The binder covers a patch of bacterial arsenate reductase where charged and polar groups sit beside an exposed stretch of backbone. One side offers a cysteine and a serine at the start of a helix, flanked by a lysine and a cluster of arginines. The other offers a threonine- and glycine-containing loop that leads into a proline and a short helix.

The target sequence is: MSCEAVAVEIWINPACSKCRSALTVLDAEGADYTVRHYLERPPTAQEIRDVLTRLGLEPWDITRTGEPVAAQLGLDGWPRDATQRDRWIDALATHPILIQRPIITADDGSAVLARSPESVRAALGDPETGTASTDTGRTR

The starting design, a helical minibinder of 65 residues, is: GPEYFSPLQERIAEKIEEAWQNGAKTFTEADDLLDDEEEDEAQKGLWISRLLKQKYPEVYKAYYQ

The predicted pose of the binder on its target:
């Protein structure tokens, strides 16, 4: 494993066990990181667009559709295509509990939806190799 | 009429109900107790709110109302 020190930001919900696990891995790796409490300081629609571009994902790929607000919005009826992309992004900005987490963004402009220890470590890897986003946040 | 749910979905709902019994105040807190496969399934769609409404109405009321 590369020992390169990449400065990262991690989006944290303290109630999330995967967020706590990600912090444990970052600490064990000696990573230089800051914490974004995204429920207290919600990302804007533009920040969400930027993060999605860095992740290489669509808004529906990072939406927690099991949350009560997803049911209230009727998200299962929303088309998952380019015509509805901004609608999904606006839902995430308005209801940040919908955002899948943790998300790690790195100084090199990459991002990872860090749902596993492997993906956390990958976020700290050499960005010139093109391996910075190894966990896309797909639930499989 | 009752909707069919998979064995995995039934197991997830049982864990959510158990978390509610043990004091979890929100869906998000209850979801935290699921393993990776279960959490991934729980977040794929709106099936869990429908299952809870049908089979665990007190949990549904607590988390969704």

All structures and outcomes here are computed, and none rests on a binding measurement.

At the start, binder D31, D36 and E39 form salt bridges with the target's basic residues, while binder D32 meets target C16 and S17. Binder F27, T28, Q43, G45, L46 and Y64 line the target segment from R64 to P68, and binder R50 pairs with target D76. Each variant is made from and compared with the working design, the best one so far. Mutations always refer to the binder.

## Variant 1: L33E

With L33E, predicted binding is stronger, and this variant becomes the working design. Neither residue at this helix 2 position touches the target steadily. Elsewhere, the backbone of binder A42 gains a hydrogen bond to target T65, while binder E39 loses its salt bridges to target K18, R64 and R101. These changes do not readily explain the gain.

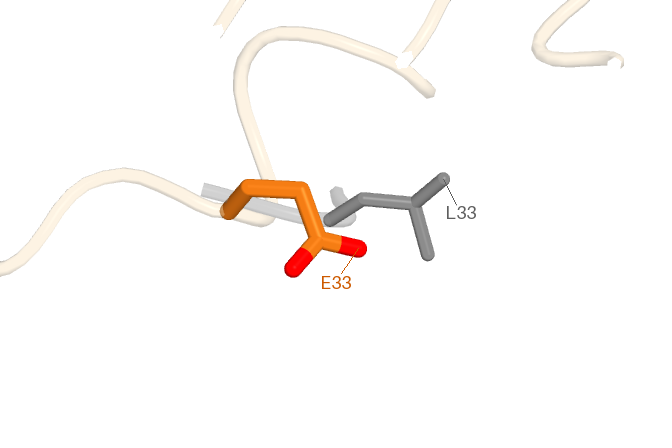
L33E is shown with the old side chain gray and the new one orange; target residues, blue in other close-ups, are too distant to appear. Here and below, any dashes link polar atoms that lie close in one sampled model; the discussion ignores those that don't recur across predictions.

## Variant 2: D31H

D31H, in helix 2, is strongly disfavored by the calculation. The aspartate's salt bridge to target R64 becomes a hydrogen bond from histidine, and binder D32 leaves target S17. New salt bridges from binder D32 to target R101 and from binder E39 to target R64 apparently cannot compensate.

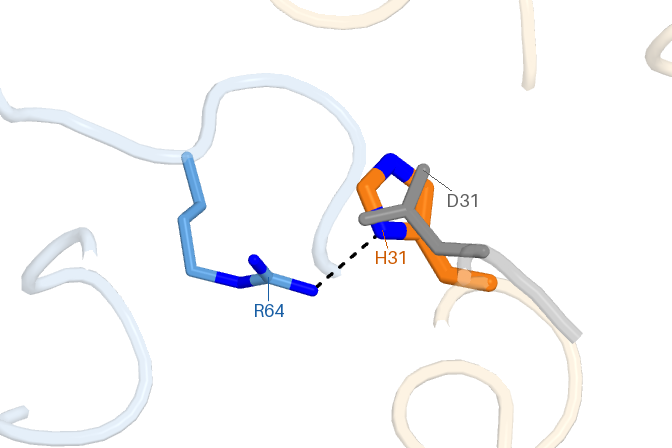
D31H is shown with target R64.

## Variant 3: Q21L/E39Y

Q21L/E39Y outperforms the working design in silico, and both mutations are carried forward. Position 21, in helix 1, has no lasting target contact before or after. In helix 3, E39 had a salt bridge to target R115. The tyrosine instead lies against target Q100 and R115 and hydrogen-bonds to R64, Q100 and R101. A ring with a polar tip plausibly suits these long side chains, although neither mutation is tested alone.

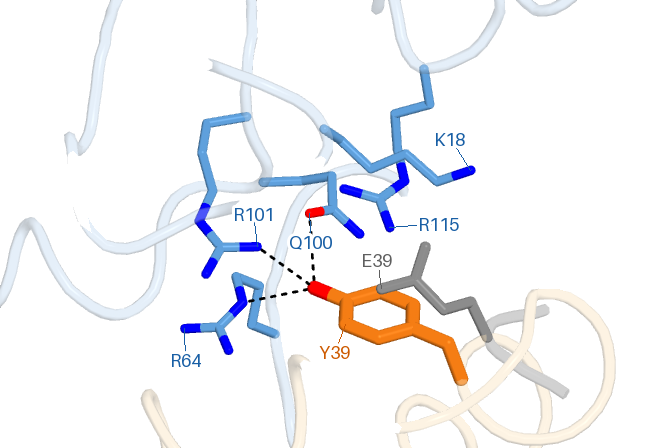
E39Y is shown among target K18, R64, Q100, R101 and R115.

## Variant 4: Q43N

The calculation favors Q43N, which joins the working design. This helix 3 residue still rests on target R64 and bonds to T65 through its own backbone, but its hydrogen bond to the target backbone moves from T65 to G66. The shorter amide may seat the binder better, since the binder K44 backbone now bonds to target T65 and binder L46 reaches target L75.

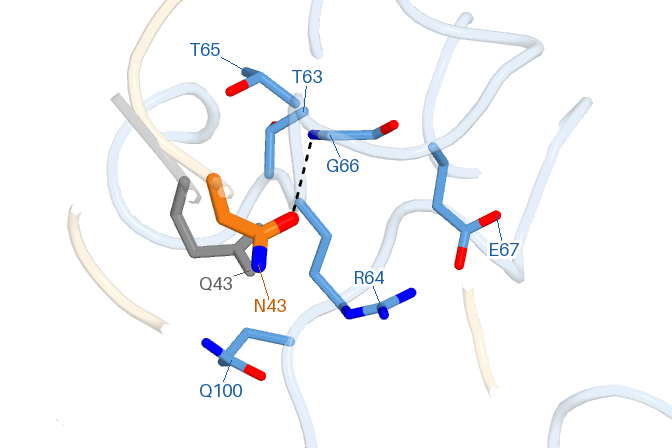
Q43N is shown beside target T63 through E67 and Q100.

## Variant 5: T28K

T28K makes predicted binding much weaker. The helix 2 threonine hydrogen-bonds to target E67, whereas the lysine variant cannot be placed reliably on the target. Lysine might seem a natural partner for glutamate, but target R64 and R101 are also close, so its length and positive charge are probably unwelcome.

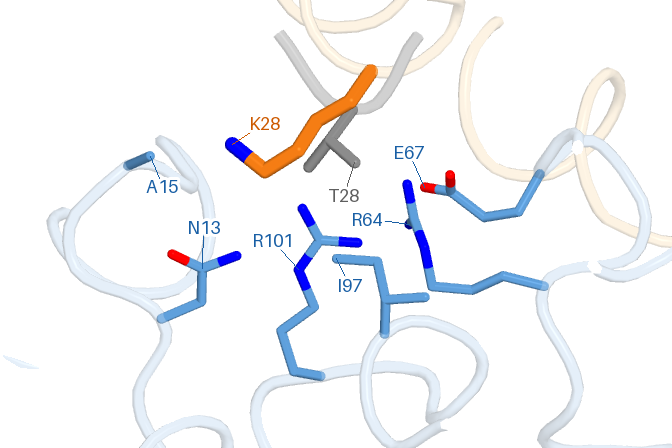
T28K is shown with target N13, R64, E67, I97 and R101.

## Variant 6: T28D

T28D leaves predicted binding about the same and is not kept. Aspartate forms salt bridges with target R64 and R101, hydrogen-bonds to N13 and touches I97. However, the hydrogen bond to target E67 gives way to a close approach of like charges, and binder F27 loses contact with target P68. Gains and losses seem to cancel.

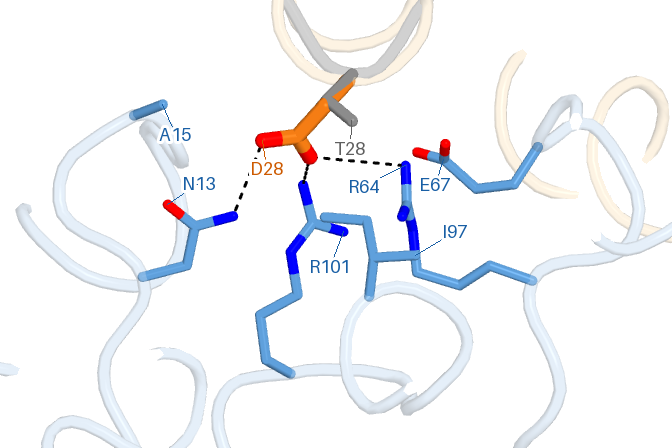
T28D is shown with target N13, R64, E67, I97 and R101.

## Variant 7: T28Q/D31W

T28Q/D31W underperforms by a wide margin in silico, and no dependable binding geometry emerges. Larger residues replace the partners of target E67 and R64, and a negative charge disappears. Crowding or the missing salt bridge could be responsible, but the effects cannot be separated.

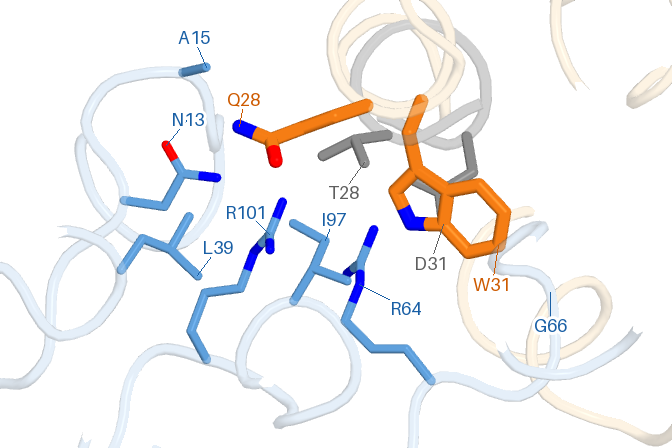
T28Q/D31W is shown near target N13, R64, G66, I97 and R101.

## Variant 8: D31Y/S49Y

Predicted binding is far weaker for D31Y/S49Y. Y31 lies against target R64 and G66 without the salt bridge, and position 49, in helix 4, loses its faint contact with target A71. As with D31H, binder D32 abandons target S17 for arginine partners, suggesting that D31 helps hold its neighbor in place.

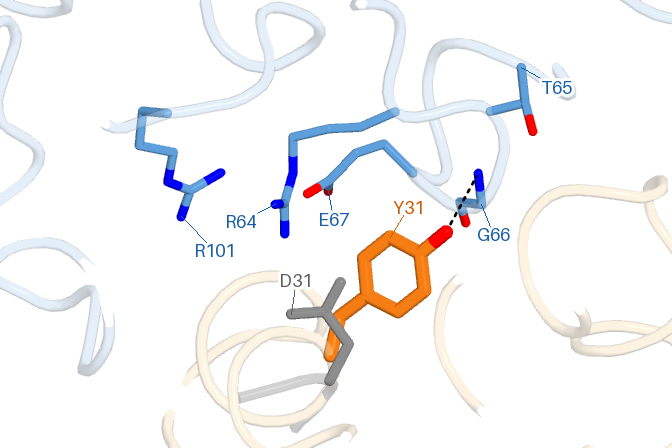
D31Y is shown with target R64 through E67 and R101.

## Variant 9: Y64I

The calculation strongly disfavors Y64I, in helix 5. Tyrosine rests on target P68 and hydrogen-bonds to the G66 backbone, while isoleucine keeps only the proline contact. Aromatic faces generally pack well on proline rings, and a branched aliphatic side chain may be a poor substitute.

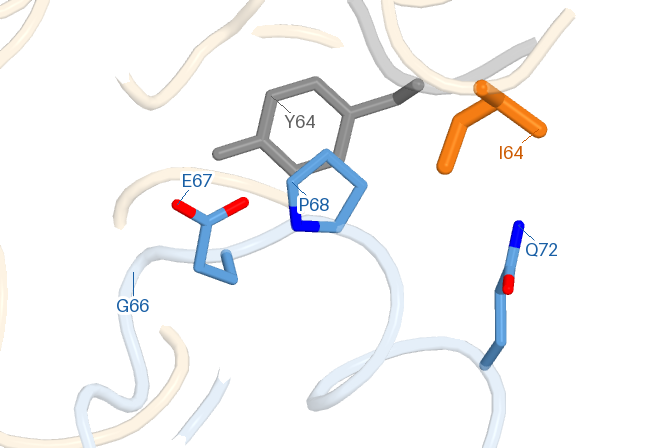
Y64I is shown with target G66, E67, P68 and Q72.

## Variant 10: F27L/D32E

F27L/D32E gives much weaker predicted binding, and its position on the target is uncertain. In the working design, F27 in helix 2 covers target G66, E67 and P68, while D32 hydrogen-bonds to the side chain and backbone of target S17. Removing the ring or lengthening the acid could each spoil that fit.

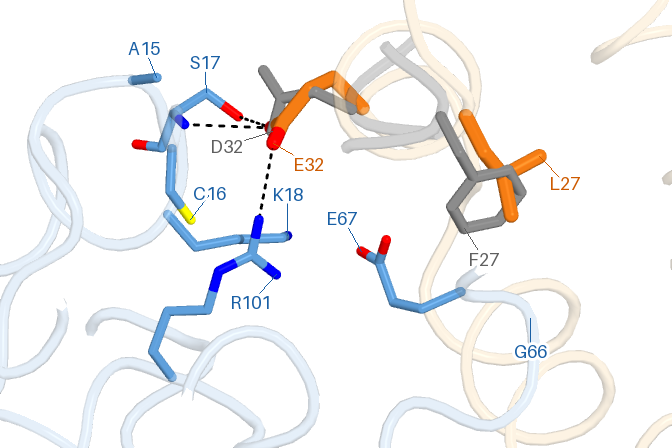
F27L/D32E is shown with target C16, S17, K18, G66, E67 and R101.

## Variant 11: D32Y

D32Y greatly underperforms the working design in silico. Tyrosine gives up target C16 and S17 and only grazes K18 and R115. Binder D31 also loses its salt bridge to target R64, and binder Y39 its hydrogen bonds to target R64 and Q100. A small carboxylate suits the exposed backbone NH groups at a helix start, a role the bulky ring probably cannot fill.

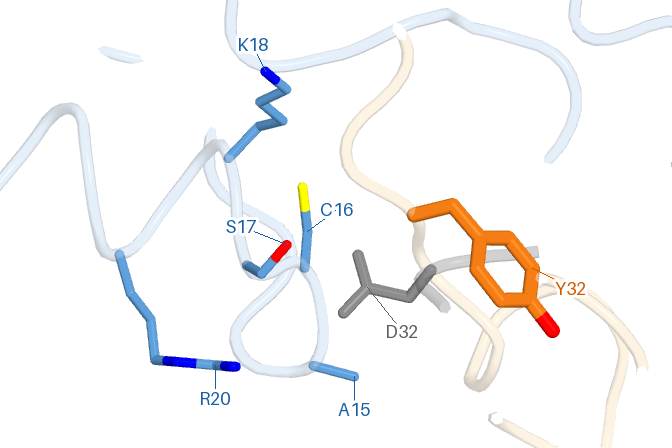
D32Y is shown with target A15 through K18 and R20.

## Variant 12: Y64W

With Y64W, predicted binding is essentially unchanged, so tyrosine stays. Tryptophan keeps the contact with target P68 and loses the hydrogen bond to G66, just as isoleucine does. Their different outcomes suggest that a broad aromatic face matters more here than that bond.

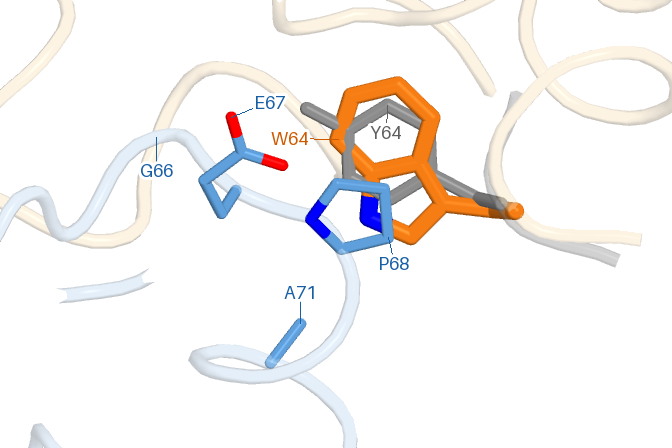
Y64W is shown with target G66, E67, P68 and A71.

## Variant 13: E33L/E41K

E33L/E41K performs on a par with the working design in silico and is not adopted. Neither position 33 nor position 41, in helix 3, has a persistent target contact before or after. Restoring leucine carries no evident cost, so either E33 matters little in this background or K41 offsets its loss.

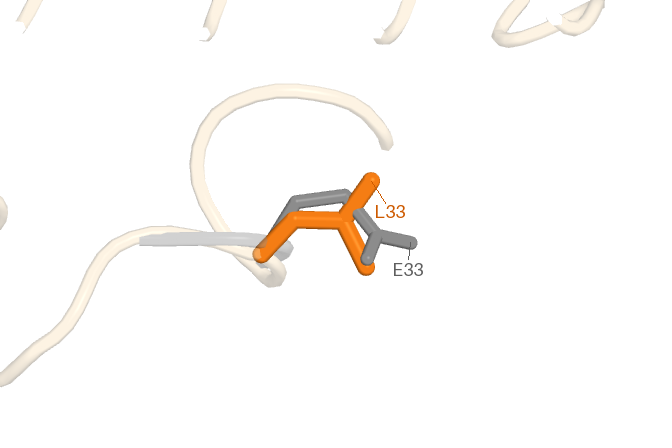
E33L is shown with no target residue near enough to draw.

## Variant 14: Y64N

Y64N weakens predicted binding. Asparagine still touches target P68 but hydrogen-bonds to Q72 in place of the G66 backbone. The result again points to the value of an aromatic ring, and the new bond may explain why the loss is milder than with isoleucine.

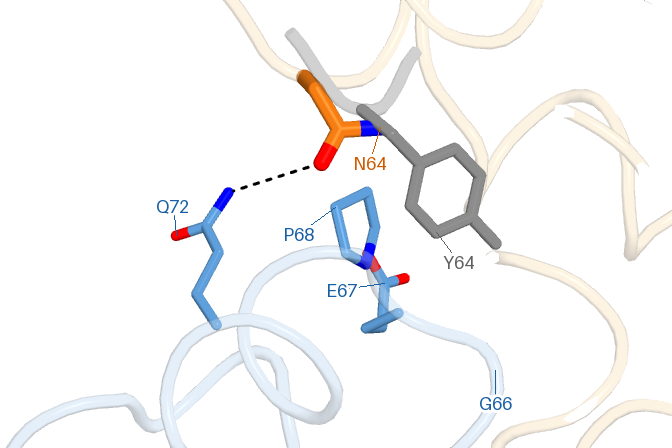
Y64N is shown with target G66, E67, P68 and Q72.

## Variant 15: D32F/Y63V

D32F/Y63V is heavily disfavored by the calculation, which finds no reliable arrangement for the complex. Phenylalanine cannot reproduce the aspartate's hydrogen bonds to target S17, echoing D32Y. Binder Y63, in helix 5, only brushes target P68, but its replacement may contribute too.

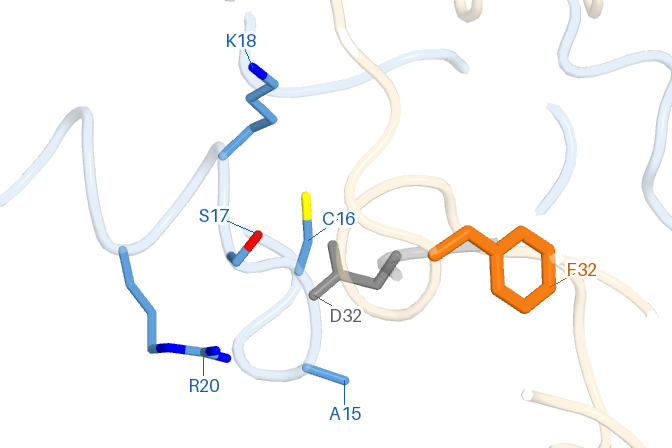
D32F is shown with target A15 through K18 and R20.

## Variant 16: D31N/N43Q

For D31N/N43Q, predicted binding is much weaker. N31 keeps the shape of aspartate without its charge and scarcely reaches target R64. Position 43 loses its hydrogen bonds to target T65 and G66, and binder D32 again leaves target S17. The charge at 31 probably matters, though undoing the favorable Q43N may share the blame.

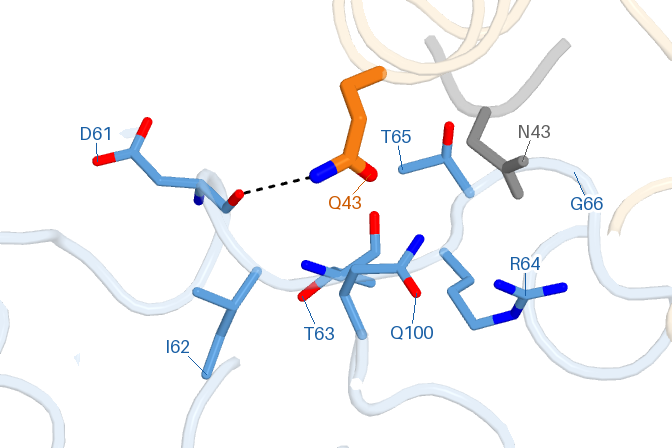
N43Q is shown with target D61 through G66 and Q100.

## Variant 17: F27K/I48T

F27K/I48T underperforms severely in silico. Lysine hydrogen-bonds to the target G66 backbone but lacks the ring's packing across G66 to P68, and position 48, in helix 4, loses its light contact with target G66. The binder shifts, parting its D31 and D32 from their bonds to target R64 and S17. Either mutation could drive the movement.

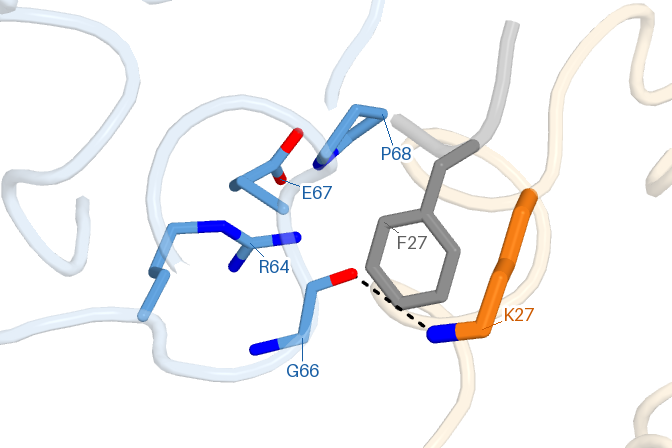
F27K is shown with target R64, G66, E67 and P68.

## Variant 18: Y63A

Y63A leads to far weaker predicted binding. Tyrosine and alanine both make only marginal contact with target P68, so the contacts do not explain the result. The ring may instead support the binder's own fold.

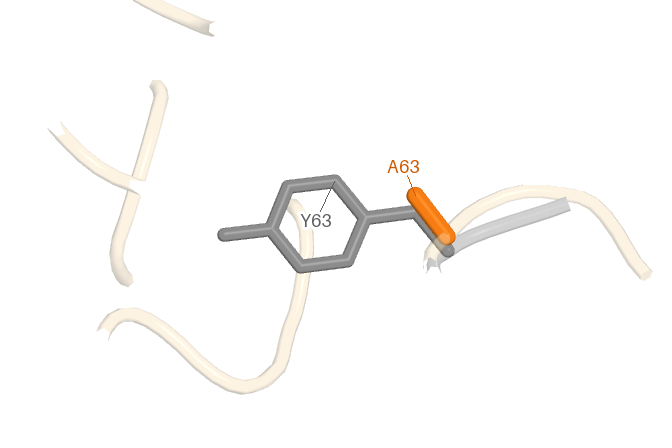
Y63A is shown with no target residue near enough to draw.

## Variant 19: I48T/Y64R

The calculation sharply disfavors I48T/Y64R and yields no trustworthy model of the complex. Losing the aromatic ring on target P68 is a likely cause, given the other substitutions at binder position 64. Binder I48 only skims target G66, but its replacement is never tested alone.

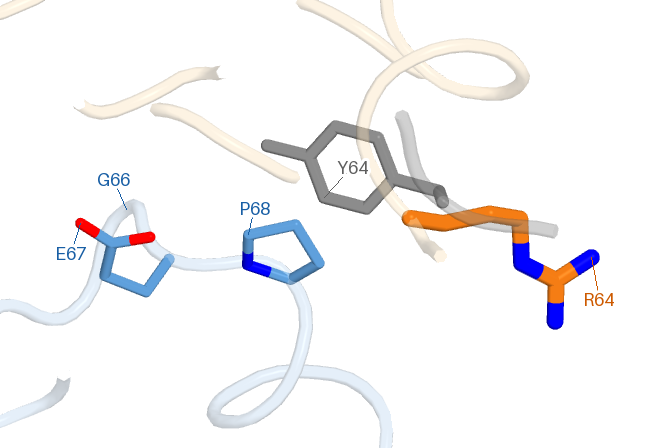
Y64R is shown with target G66, E67 and P68.

## The final design and its interface

The best design overall is variant 4, which carries Q21L/L33E/E39Y/Q43N. Its predicted binding is much stronger than that of the starting design, and its interface is modelled with confidence.

Its sequence is: GPEYFSPLQERIAEKIEEAWLNGAKTFTEADDELDDEEYDEANKGLWISRLLKQKYPEVYKAYYQ

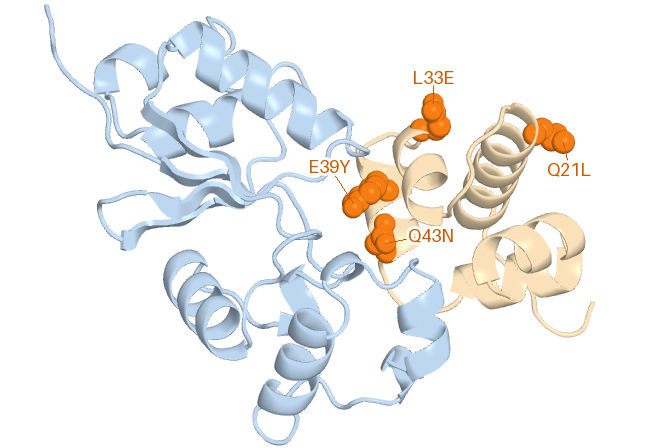
The final complex is shown with the target pale blue, the binder pale orange and the side chains that differ from the start as orange spheres.

The predictions favor short acids at binder positions 31 and 32, with D31 facing target R64 and D32 at the helix start around target S17. Binder D36 adds a salt bridge to target K18, though it is never varied. Position 28 accepts threonine or aspartate, which suggests a need for a short side chain without positive charge. Tyrosine at 39 appears to suit the target's arginines and Q100, although it arrives together with Q21L.

Along the target segment from T65 to P68, the calculation prefers asparagine to glutamine at binder position 43. The backbones of binder K44 and G45 bond to target T65, and binder L46 packs along the target surface from A70 to D76. Binder position 64 does best with an aromatic ring, either tyrosine or tryptophan. F27 also seems worth keeping, on the evidence of paired mutations only, as does Y63 despite its slight contact.

The changes to avoid, by these predictions, are neutral or bulky replacements for D31 and D32, lysine at position 28, and removal of the binder's aromatic rings around target P68.